# Antibody Fv variants against the mRNA interferase HigB

The target was the mRNA interferase HigB from Halomonas ilicicola: MRIIAIKNLRDFWNTHPDAKAPLEAWVEEARHATWKDAHDIKAKYRNASPVGNKRVVFNIKGNDYRLIVAIAYRFGAVYIKFIGTHKEYDKVDAATVEME

The starting Fv, with its heavy chain (HC) and light chain (LC) each numbered sequentially: VH: EVQLVESGGGLVQPGGSLRLSCAASGFTISEYKMHWVRQAPGKGLEWVAYIHLYLESISYADSVKGRFTISADTSKNTAYLQMNSLRAEDTAVYYCARKLGRNPYLAGMGYWGQGTLVTVSS VL: DIQMTQSPSSLSASVGDRVTITCRASQSIENYLAWYQQKPGKAPKLLIYSASSLQSGVPSRFSGSRSGTDFTLTISSLQPEDFATYYCQQGFGTRYTFGQGTKVEIK

Structure prediction before any mutation:
């Protein structure tokens, strides 16, 4: 998958150093993946939560962090929509939150 | 076989500039974190900078930030260190090093070049 | 940023001795620590990665361990070729730090 707005992950781990390696590991998996639907994602990420037709919520470093992406399956593209602590995630609407 | 070959070291006056090169072979430079590490004569190791081209991730030590620029050229499979406003305390052997593997949980620089000497002197 | 306090600064030991070198991090770095050996005029060589994993081709007399923010390199039976300077290095987050080094001399 082609990952769009990866800068948002870099900006986050610059201030959350314990998130760096877990997010880099997610990037490594996602960039080599050919996800065709949410079933393919859940085969590797059993705790991933699809939220609406376009978005998926991932757990990063157990329950410490949440990553929200929008996925254009037909185009093989993944858009970073949110990265934050579990506490910050509780304050956003996963279906509508935006980042750069 | 992984190889790293540094070049571009030499004698330069204070305030001058040099560009170091690290020619890589046996791997694709954009896939791995690449480091510059320096060692002043008779002193310990000091980390200088890293670049990960794919992640577009760059970091500098405070001692060189604003004066040094790390970069890489995928077409030449080469990393660079542009050193500007050089000072006597920048005198060191400069090593380029590659992270052990692509797995982010692996902590270590597994491959090193031979080093190139930079001398900053009047 | 994260300070790595390495001790001792130097030591002398006999062939066959058990040698222990320590590094203390100023904050948690999890397992993002490596140990290097450097001989005069040579580039550093990775010995231990991720705090406790032995690098390929490194003799099994070398081992690494962690207790909280304290990290230890152990040479179980010192050999003549182990005369070198040893460095720890943290790689937690985006900033990297080496310890000041430990010079090991063999009598």
């Amino acid at each position: 998958m082609r990952i769009i707005a990866i800068k948002n992950l870099r900006d986050f781990w610059n201030t959350h150093p314990d998130a760096k390696a877990p997010l880099e590991a997610w990037v490594e998996e996602a960039r080599h993946a050919t996800w065709k639907d949410a079933h393919d994602i859940k085969a590797k990420y059993r705790n991933a939560s699809p939220v609406g037709n376009k978005r998926v919520v991932f757990n990063i470093k157990g329950n410490d962090y949440r990553l929200i992406v929008a996925i254009a399956y037909r185009f093989g593209a993944v858009y970073i929509k949110f990265i934050g602590t579990h506490k910050e995630y509780d304050k956003v609407d996963a279906a509508t939150v935006e980042m750069e | 076989e992984v190889q790293l070959v540094e070049s571009g070291g030499g004698l330069v006056q204070p305030g001058g500039s040099l560009r170091l090169s690290c020619a890589a072979s046996g791997f694709t430079i954009s896939e791995y974190k690449m480091h510059w590490v320096r060692q002043a004569p008779g002193k310990g190791l000091e980390w200088v900078a890293y670049i990960h081209l794919y992640l577009e991730s760059i970091s500098y030590a405070d001692s060189v930030k604003g004066r040094f620029t790390i970069s890489a050229d995928t077409s030449k499979n080469t990393a660079y260190l542009q050193m500007n406003s050089l000072r006597a305390e920048d005198t060191a052997v400069y090593y380029c090093a590659r992270k052990l593997g692509r797995n982010p949980y692996l902590a270590g620089m597994g491959y090193w070049g031979q080093g190139t000497l930079v001398t900053v002197s009047s | 940023d994260i300070q790595m306090t390495q001790s001792p600064s130097s030591l002398s030991a006999s062939v066959g001795d058990r040698v222990t070198i320590t590094c203390r991090a100023s904050q948690s770095i999890e397992n993002y620590l490596a140990w290097y050996q450097q001989k005069p005029g040579k580039a550093p060589k990775l010995l231990i990665y991720s705090a406790s994993s032995l690098q390929s081709g490194v003799p099994s007399r070398f081992s690494g361990s962690r207790s909280g923010t304290d990290f230890t390199l152990t040479i179980s039976s010192l050999q003549p070729e182990d005369f070198a300077t040893y460095y720890c290095q943290q790689g937690f987050g985006t900033r990297y730090t080496f310890g000041q080094g430990t010079k090991v001399e063999i009598k």

All structures and effects on binding described here were computed, not measured in a laboratory.

## Asparagine in place of LC Phe92

LC Phe92, in CDR-L3, packed against target Pro17 and Asp18. With asparagine there, the Fv was predicted to bind far more weakly than the starting design. No reliable pose emerged, perhaps because a small polar amide could not reproduce the ring's nonpolar contact with the proline.

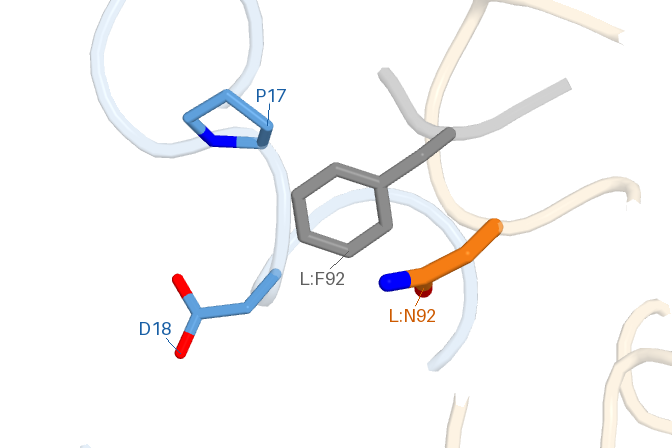
Asparagine (orange, new) in place of LC Phe92 (gray, old), with target Pro17 and Asp18 (blue). The close-ups each come from a single predicted structure, whose polar contacts are dashed; the description keeps to bonds found in a majority of the models.

## Valine in place of LC Tyr32

In CDR-L1, LC Tyr32 lay against target Ala21. Predicted affinity fell sharply with valine, and the complex could not be modelled with confidence. A short, branched side chain probably could not cover the alanine as the ring had.

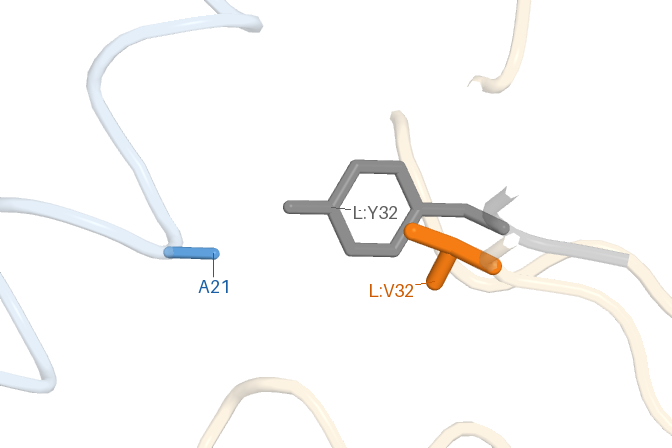
Valine in place of LC Tyr32, beside target Ala21.

## Lysine in place of LC Gly91

LC Gly91, in CDR-L3, had no steady contact with the target. Lysine there was predicted to be strongly deleterious and left the pose uncertain. No lost contact explained this, although the loop may have needed glycine's small size or backbone freedom.

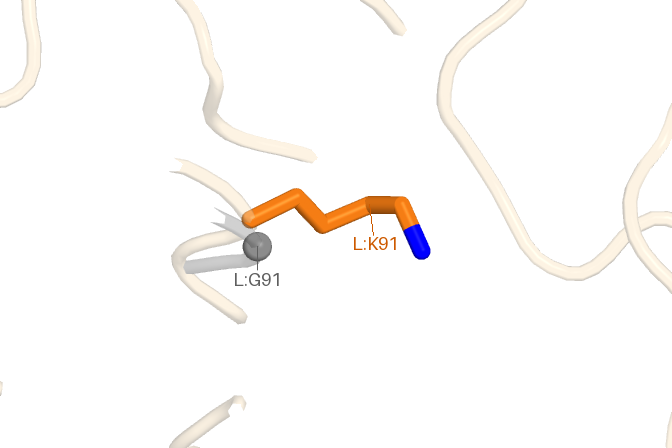
Lysine in place of LC Gly91, overlaid on the earlier pose, with no target residue near enough to draw.

## Serine in place of LC Gly91 and leucine in place of LC Gly93

This variant changed Gly91 together with Gly93, whose backbone hydrogen-bonded to target Lys20. It was a much poorer predicted binder, without a dependable pose. Either replacement could have distorted CDR-L3.

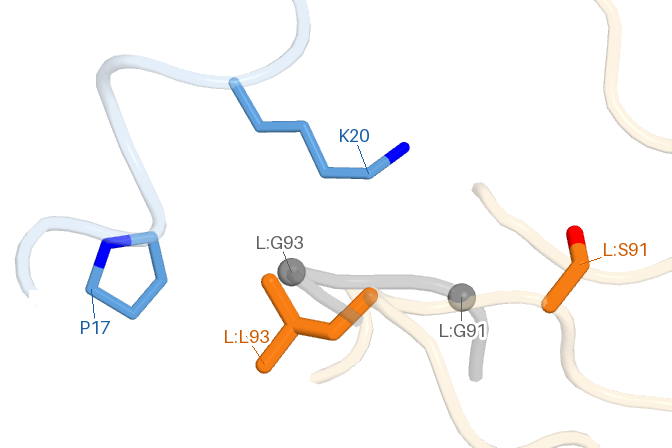
Serine and leucine in place of LC Gly91 and Gly93, respectively, with target Pro17 and Lys20.

## Aspartate in place of HC Tyr105 and tyrosine in place of LC Glu30

HC Tyr105, in CDR-H3, rested on target Ala21, Pro22 and Ala25. LC Glu30, in CDR-L1, formed a salt bridge with target Lys61 while sitting near the like charge of target Asp18.

Predicted affinity decreased greatly, and no convincing complex formed. Putting a charge on a nonpolar patch and removing a salt bridge were both plausible causes, which this variant could not separate.

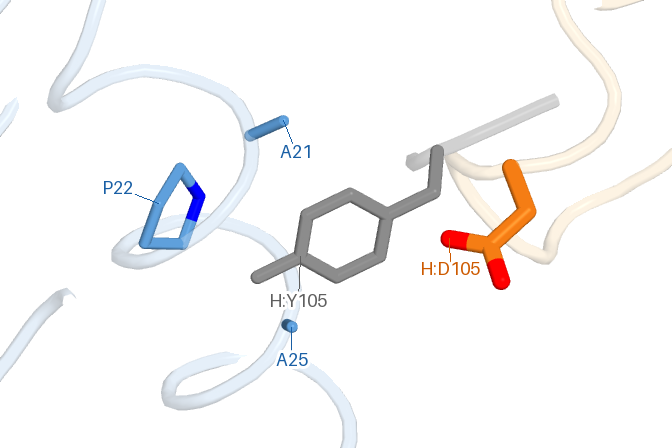
Aspartate in place of HC Tyr105, overlaid on the earlier pose, with target Ala21, Pro22 and Ala25.

## Tryptophan in place of HC Leu55

HC Leu55, in CDR-H2, contacted target Trp13, Glu24 and Val27, and made a backbone hydrogen bond to target Arg10. The tryptophan variant was predicted to bind more tightly and became the best design so far.

Trp55 kept those contacts and also reached target Ile6 and Leu9, suggesting that the indole filled a hydrophobic site between helices that leucine had only partly occupied. HC Tyr54 also gained contact with target Val27, and HC Arg102 no longer sat near the like charge of target Arg31.

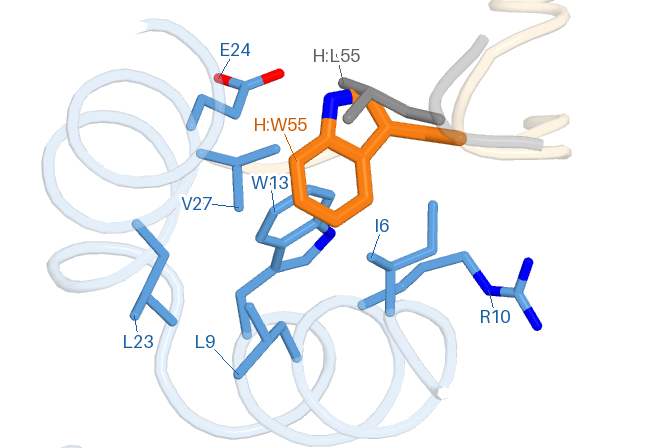
Tryptophan in place of HC Leu55, among target Ile6, Leu9, Arg10, Trp13, Glu24 and Val27.

## Tryptophan in place of LC Glu30

In the Trp55 design, LC Glu30 still paired with target Lys61, close to Asp18. Tryptophan here made a far poorer predicted binder, with no trustworthy pose. Losing the salt bridge or adding bulk could have been responsible.

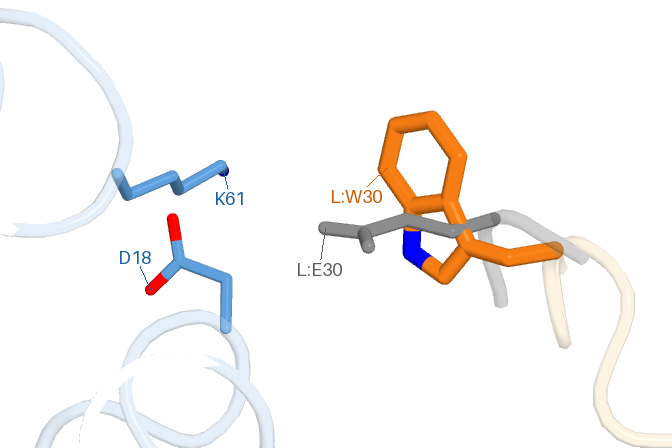
Tryptophan in place of LC Glu30, near target Asp18 and Lys61.

## Leucine in place of LC Phe92

Leucine was substituted for the ring lying against target Pro17 and Asp18. The replacement was predicted to be about neutral and was not carried forward. Leu92 touched the same residues, so a sizeable hydrophobic side chain seemed sufficient, aromatic or not.

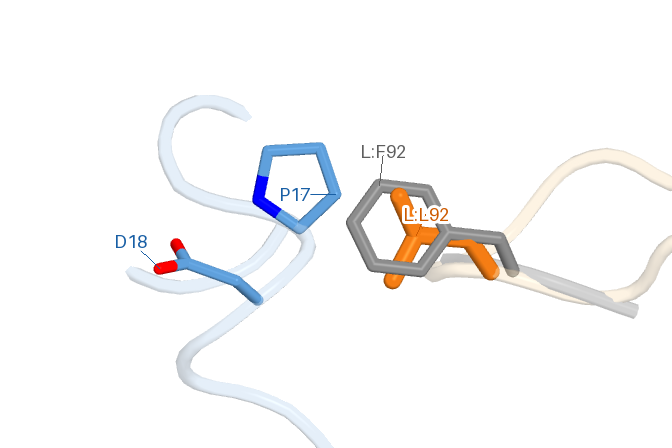
Leucine in place of LC Phe92, with target Pro17 and Asp18.

## Glutamine in place of LC Glu30

Glutamine preserved the shape of Glu30 but removed the charge that faced target Lys61 and Asp18. Predicted affinity fell steeply relative to the Trp55 design. Gln30 only grazed those residues, implying that attraction to the lysine had outweighed any repulsion from the aspartate.

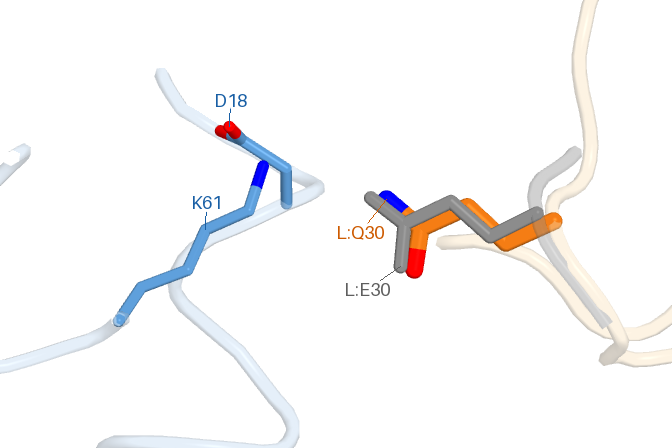
Glutamine in place of LC Glu30, with target Asp18 and Lys61.

## Isoleucine in place of LC Glu30

Here a branched hydrocarbon replaced the salt-bridge partner of target Lys61. The variant was predicted to bind much more weakly, and its placement was unreliable. Aromatic, polar and aliphatic replacements had now all fared badly, pointing to the missing negative charge as the common cause.

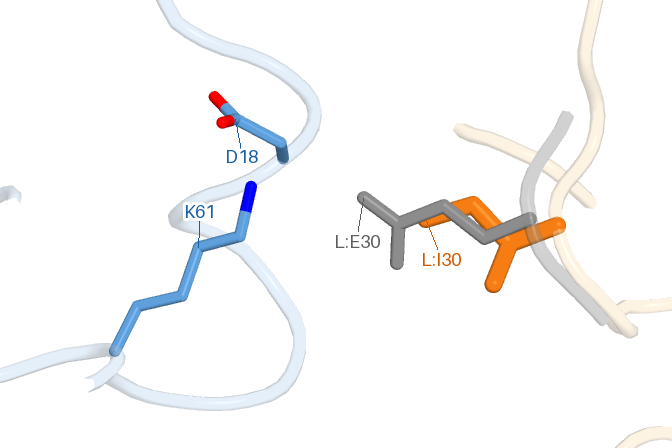
Isoleucine in place of LC Glu30, near target Asp18 and Lys61.

## Lysine in place of LC Gly93

In the Trp55 design, LC Gly93 only brushed target Pro17 and Lys20. Lysine was predicted to be highly deleterious, and no pose was well supported. The side chain may have crowded the loop or repelled target Lys20; crowding would also fit the earlier variant containing Leu93.

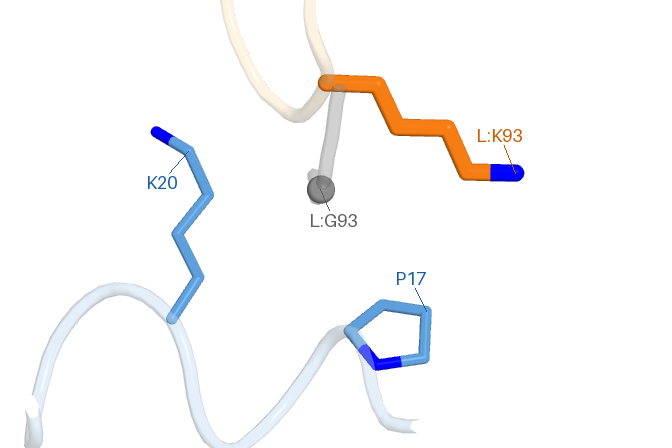
Lysine in place of LC Gly93, with target Pro17 and Lys20.

## Arginine in place of LC Phe92

This replacement put a positive charge where phenylalanine had covered target Pro17 and Asp18. Predicted affinity decreased substantially.

Arg92 made little contact with either residue and no salt bridge with the aspartate. HC Tyr105 also lost its packing on target Pro22 and Ala25, although HC Arg102 gained some on target Glu28. As with asparagine, the loss of hydrophobic contact at LC 92 was the likely problem.

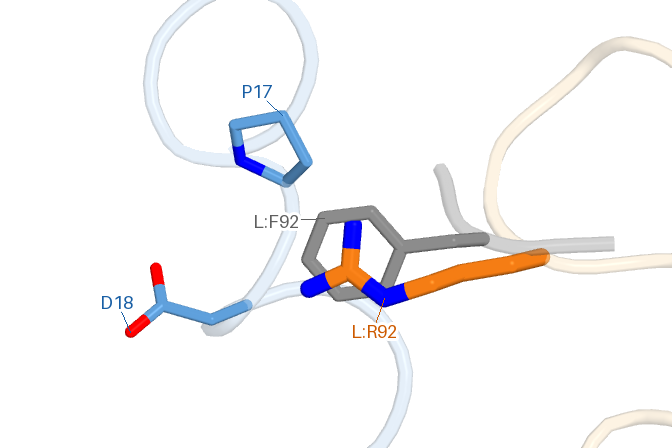
Arginine in place of LC Phe92, with target Pro17 and Asp18.

## Aspartate in place of HC Tyr54 and tyrosine in place of HC Glu56

In CDR-H2, Tyr54 packed against target Ile6, Val27 and Arg31, while Glu56 made a backbone hydrogen bond to target Arg10. The double variant was predicted to bind far more weakly than the Trp55 design and had no credible pose. Aspartate was probably ill suited to the hydrophobic surface, but losing an acid beside Arg10 could also have mattered.

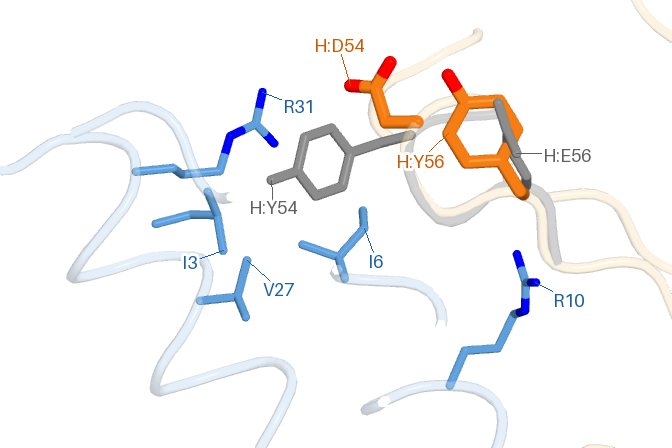
Aspartate in place of HC Tyr54 and tyrosine in place of HC Glu56, overlaid on the earlier pose, with target Ile3, Ile6, Arg10, Val27 and Arg31.

## Phenylalanine in place of LC Tyr32 and asparagine in place of LC Thr94

LC Tyr32 contacted target Ala21, and LC Thr94, in CDR-L3, leaned on target Lys20. Predicted affinity rose, and both replacements joined Trp55 in the best design so far.

Phe32 kept the Ala21 contact, consistent with the ring mattering more than the hydroxyl. Asn94 hydrogen-bonded to target Asn14 and Lys20, which suited an amide able to both donate and accept. LC Gly93 regained its backbone bond to Lys20, while HC Tyr105 lost contact with target Ala25. The new hydrogen bonds offered a plausible explanation, but neither replacement was tested alone.

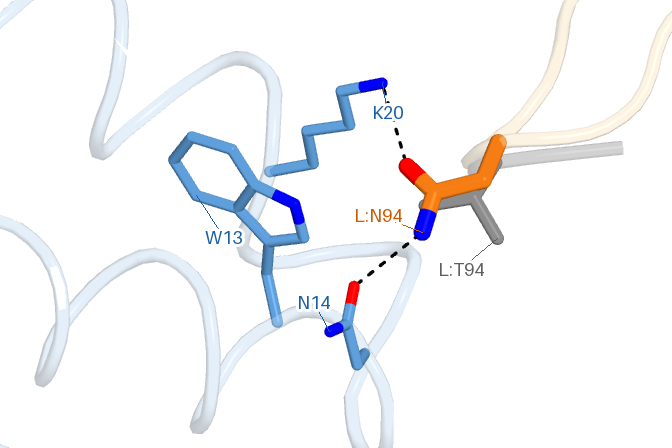
Asparagine in place of LC Thr94, with target Trp13, Asn14 and Lys20.

## Tyrosine in place of HC Lys33

HC Lys33, in CDR-H1, sat close to target Lys20, bringing two positive charges together. The tyrosine variant was a better predicted binder and took over as the best design so far.

Tyr33 packed against target Glu24 and hydrogen-bonded to it, and HC Ser57 gained contact with target Arg10. The benefit probably came from exchanging a repulsion for favorable contacts.

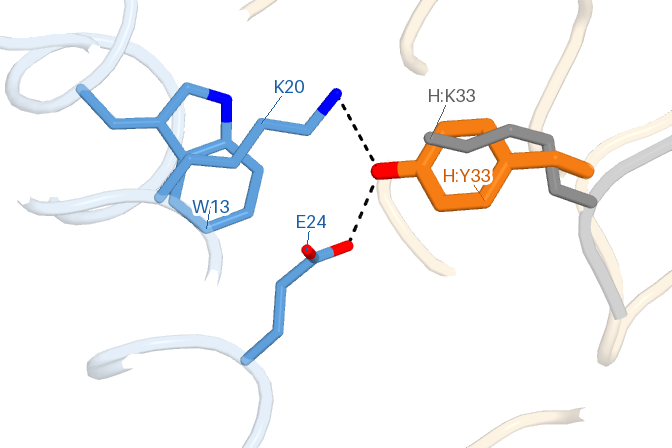
Tyrosine in place of HC Lys33, with target Trp13, Lys20 and Glu24.

## Isoleucine in place of HC Tyr50

HC Tyr50, in CDR-H2, made only marginal contact with target Lys20. With isoleucine, predicted affinity fell relative to the Tyr33 design, and the replacement was dropped.

Ile50 had no consistent target contact. HC Trp55 also lost touch with target Leu9, and LC Asn94 lost its hydrogen bond to Lys20, so the tyrosine may have been holding other binder residues in position.

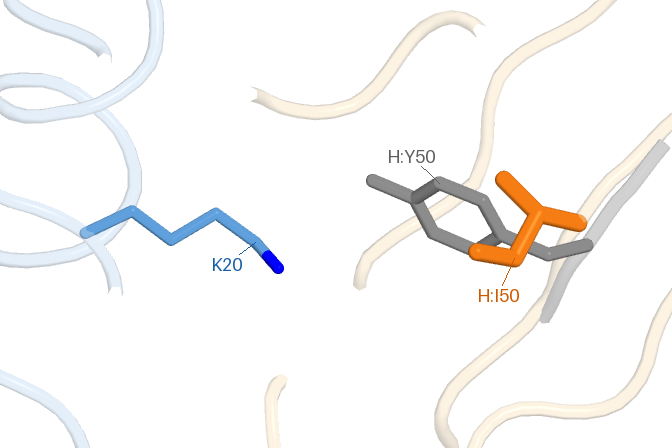
Isoleucine in place of HC Tyr50, near target Lys20.

## The resulting design

The best design overall carried HC Tyr33 and Trp55 with LC Phe32 and Asn94. It was predicted to bind far more tightly than the starting Fv, with a confidently modelled interface.

Its sequence was: VH: EVQLVESGGGLVQPGGSLRLSCAASGFTISEYYMHWVRQAPGKGLEWVAYIHLYWESISYADSVKGRFTISADTSKNTAYLQMNSLRAEDTAVYYCARKLGRNPYLAGMGYWGQGTLVTVSS VL: DIQMTQSPSSLSASVGDRVTITCRASQSIENFLAWYQQKPGKAPKLLIYSASSLQSGVPSRFSGSRSGTDFTLTISSLQPEDFATYYCQQGFGNRYTFGQGTKVEIK

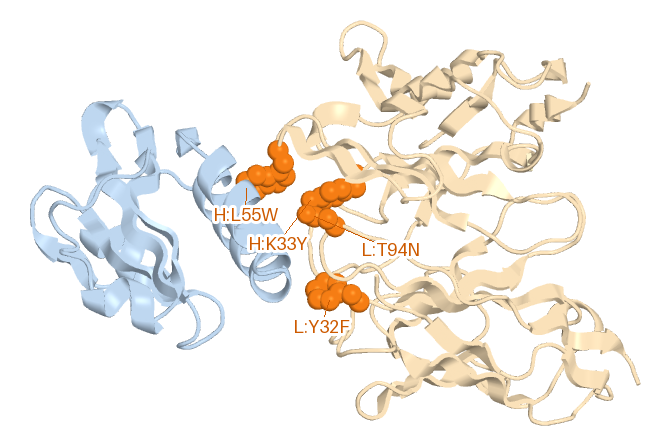
The final complex, with the target pale blue, the Fv pale orange and the replaced side chains as orange spheres.

## What the predictions favored against HigB

The predictions favored large hydrophobic side chains on the target's helices: tryptophan at HC 55 against Ile6, Leu9, Trp13 and Val27, an aromatic ring at LC 32 over Ala21, and phenylalanine or leucine at LC 92 on Pro17. HC Tyr54, Pro104 and Tyr105 supplied further packing, though none was varied alone.

Among polar contacts, they favored glutamate at LC 30 for target Lys61, tyrosine at HC 33 for target Glu24 and, as part of a paired change, asparagine at LC 94 for target Asn14 and Lys20. Salt bridges from HC Glu31 to target Arg31 and HC Arg102 to target Glu28 persisted but went untested.

The predictions argued against lysine near target Lys20, polar or charged residues at LC 92, and removing the acid at LC 30. They also favored leaving LC Gly91, LC Gly93 and HC Tyr50 alone, since even residues with little direct target contact could be costly to replace.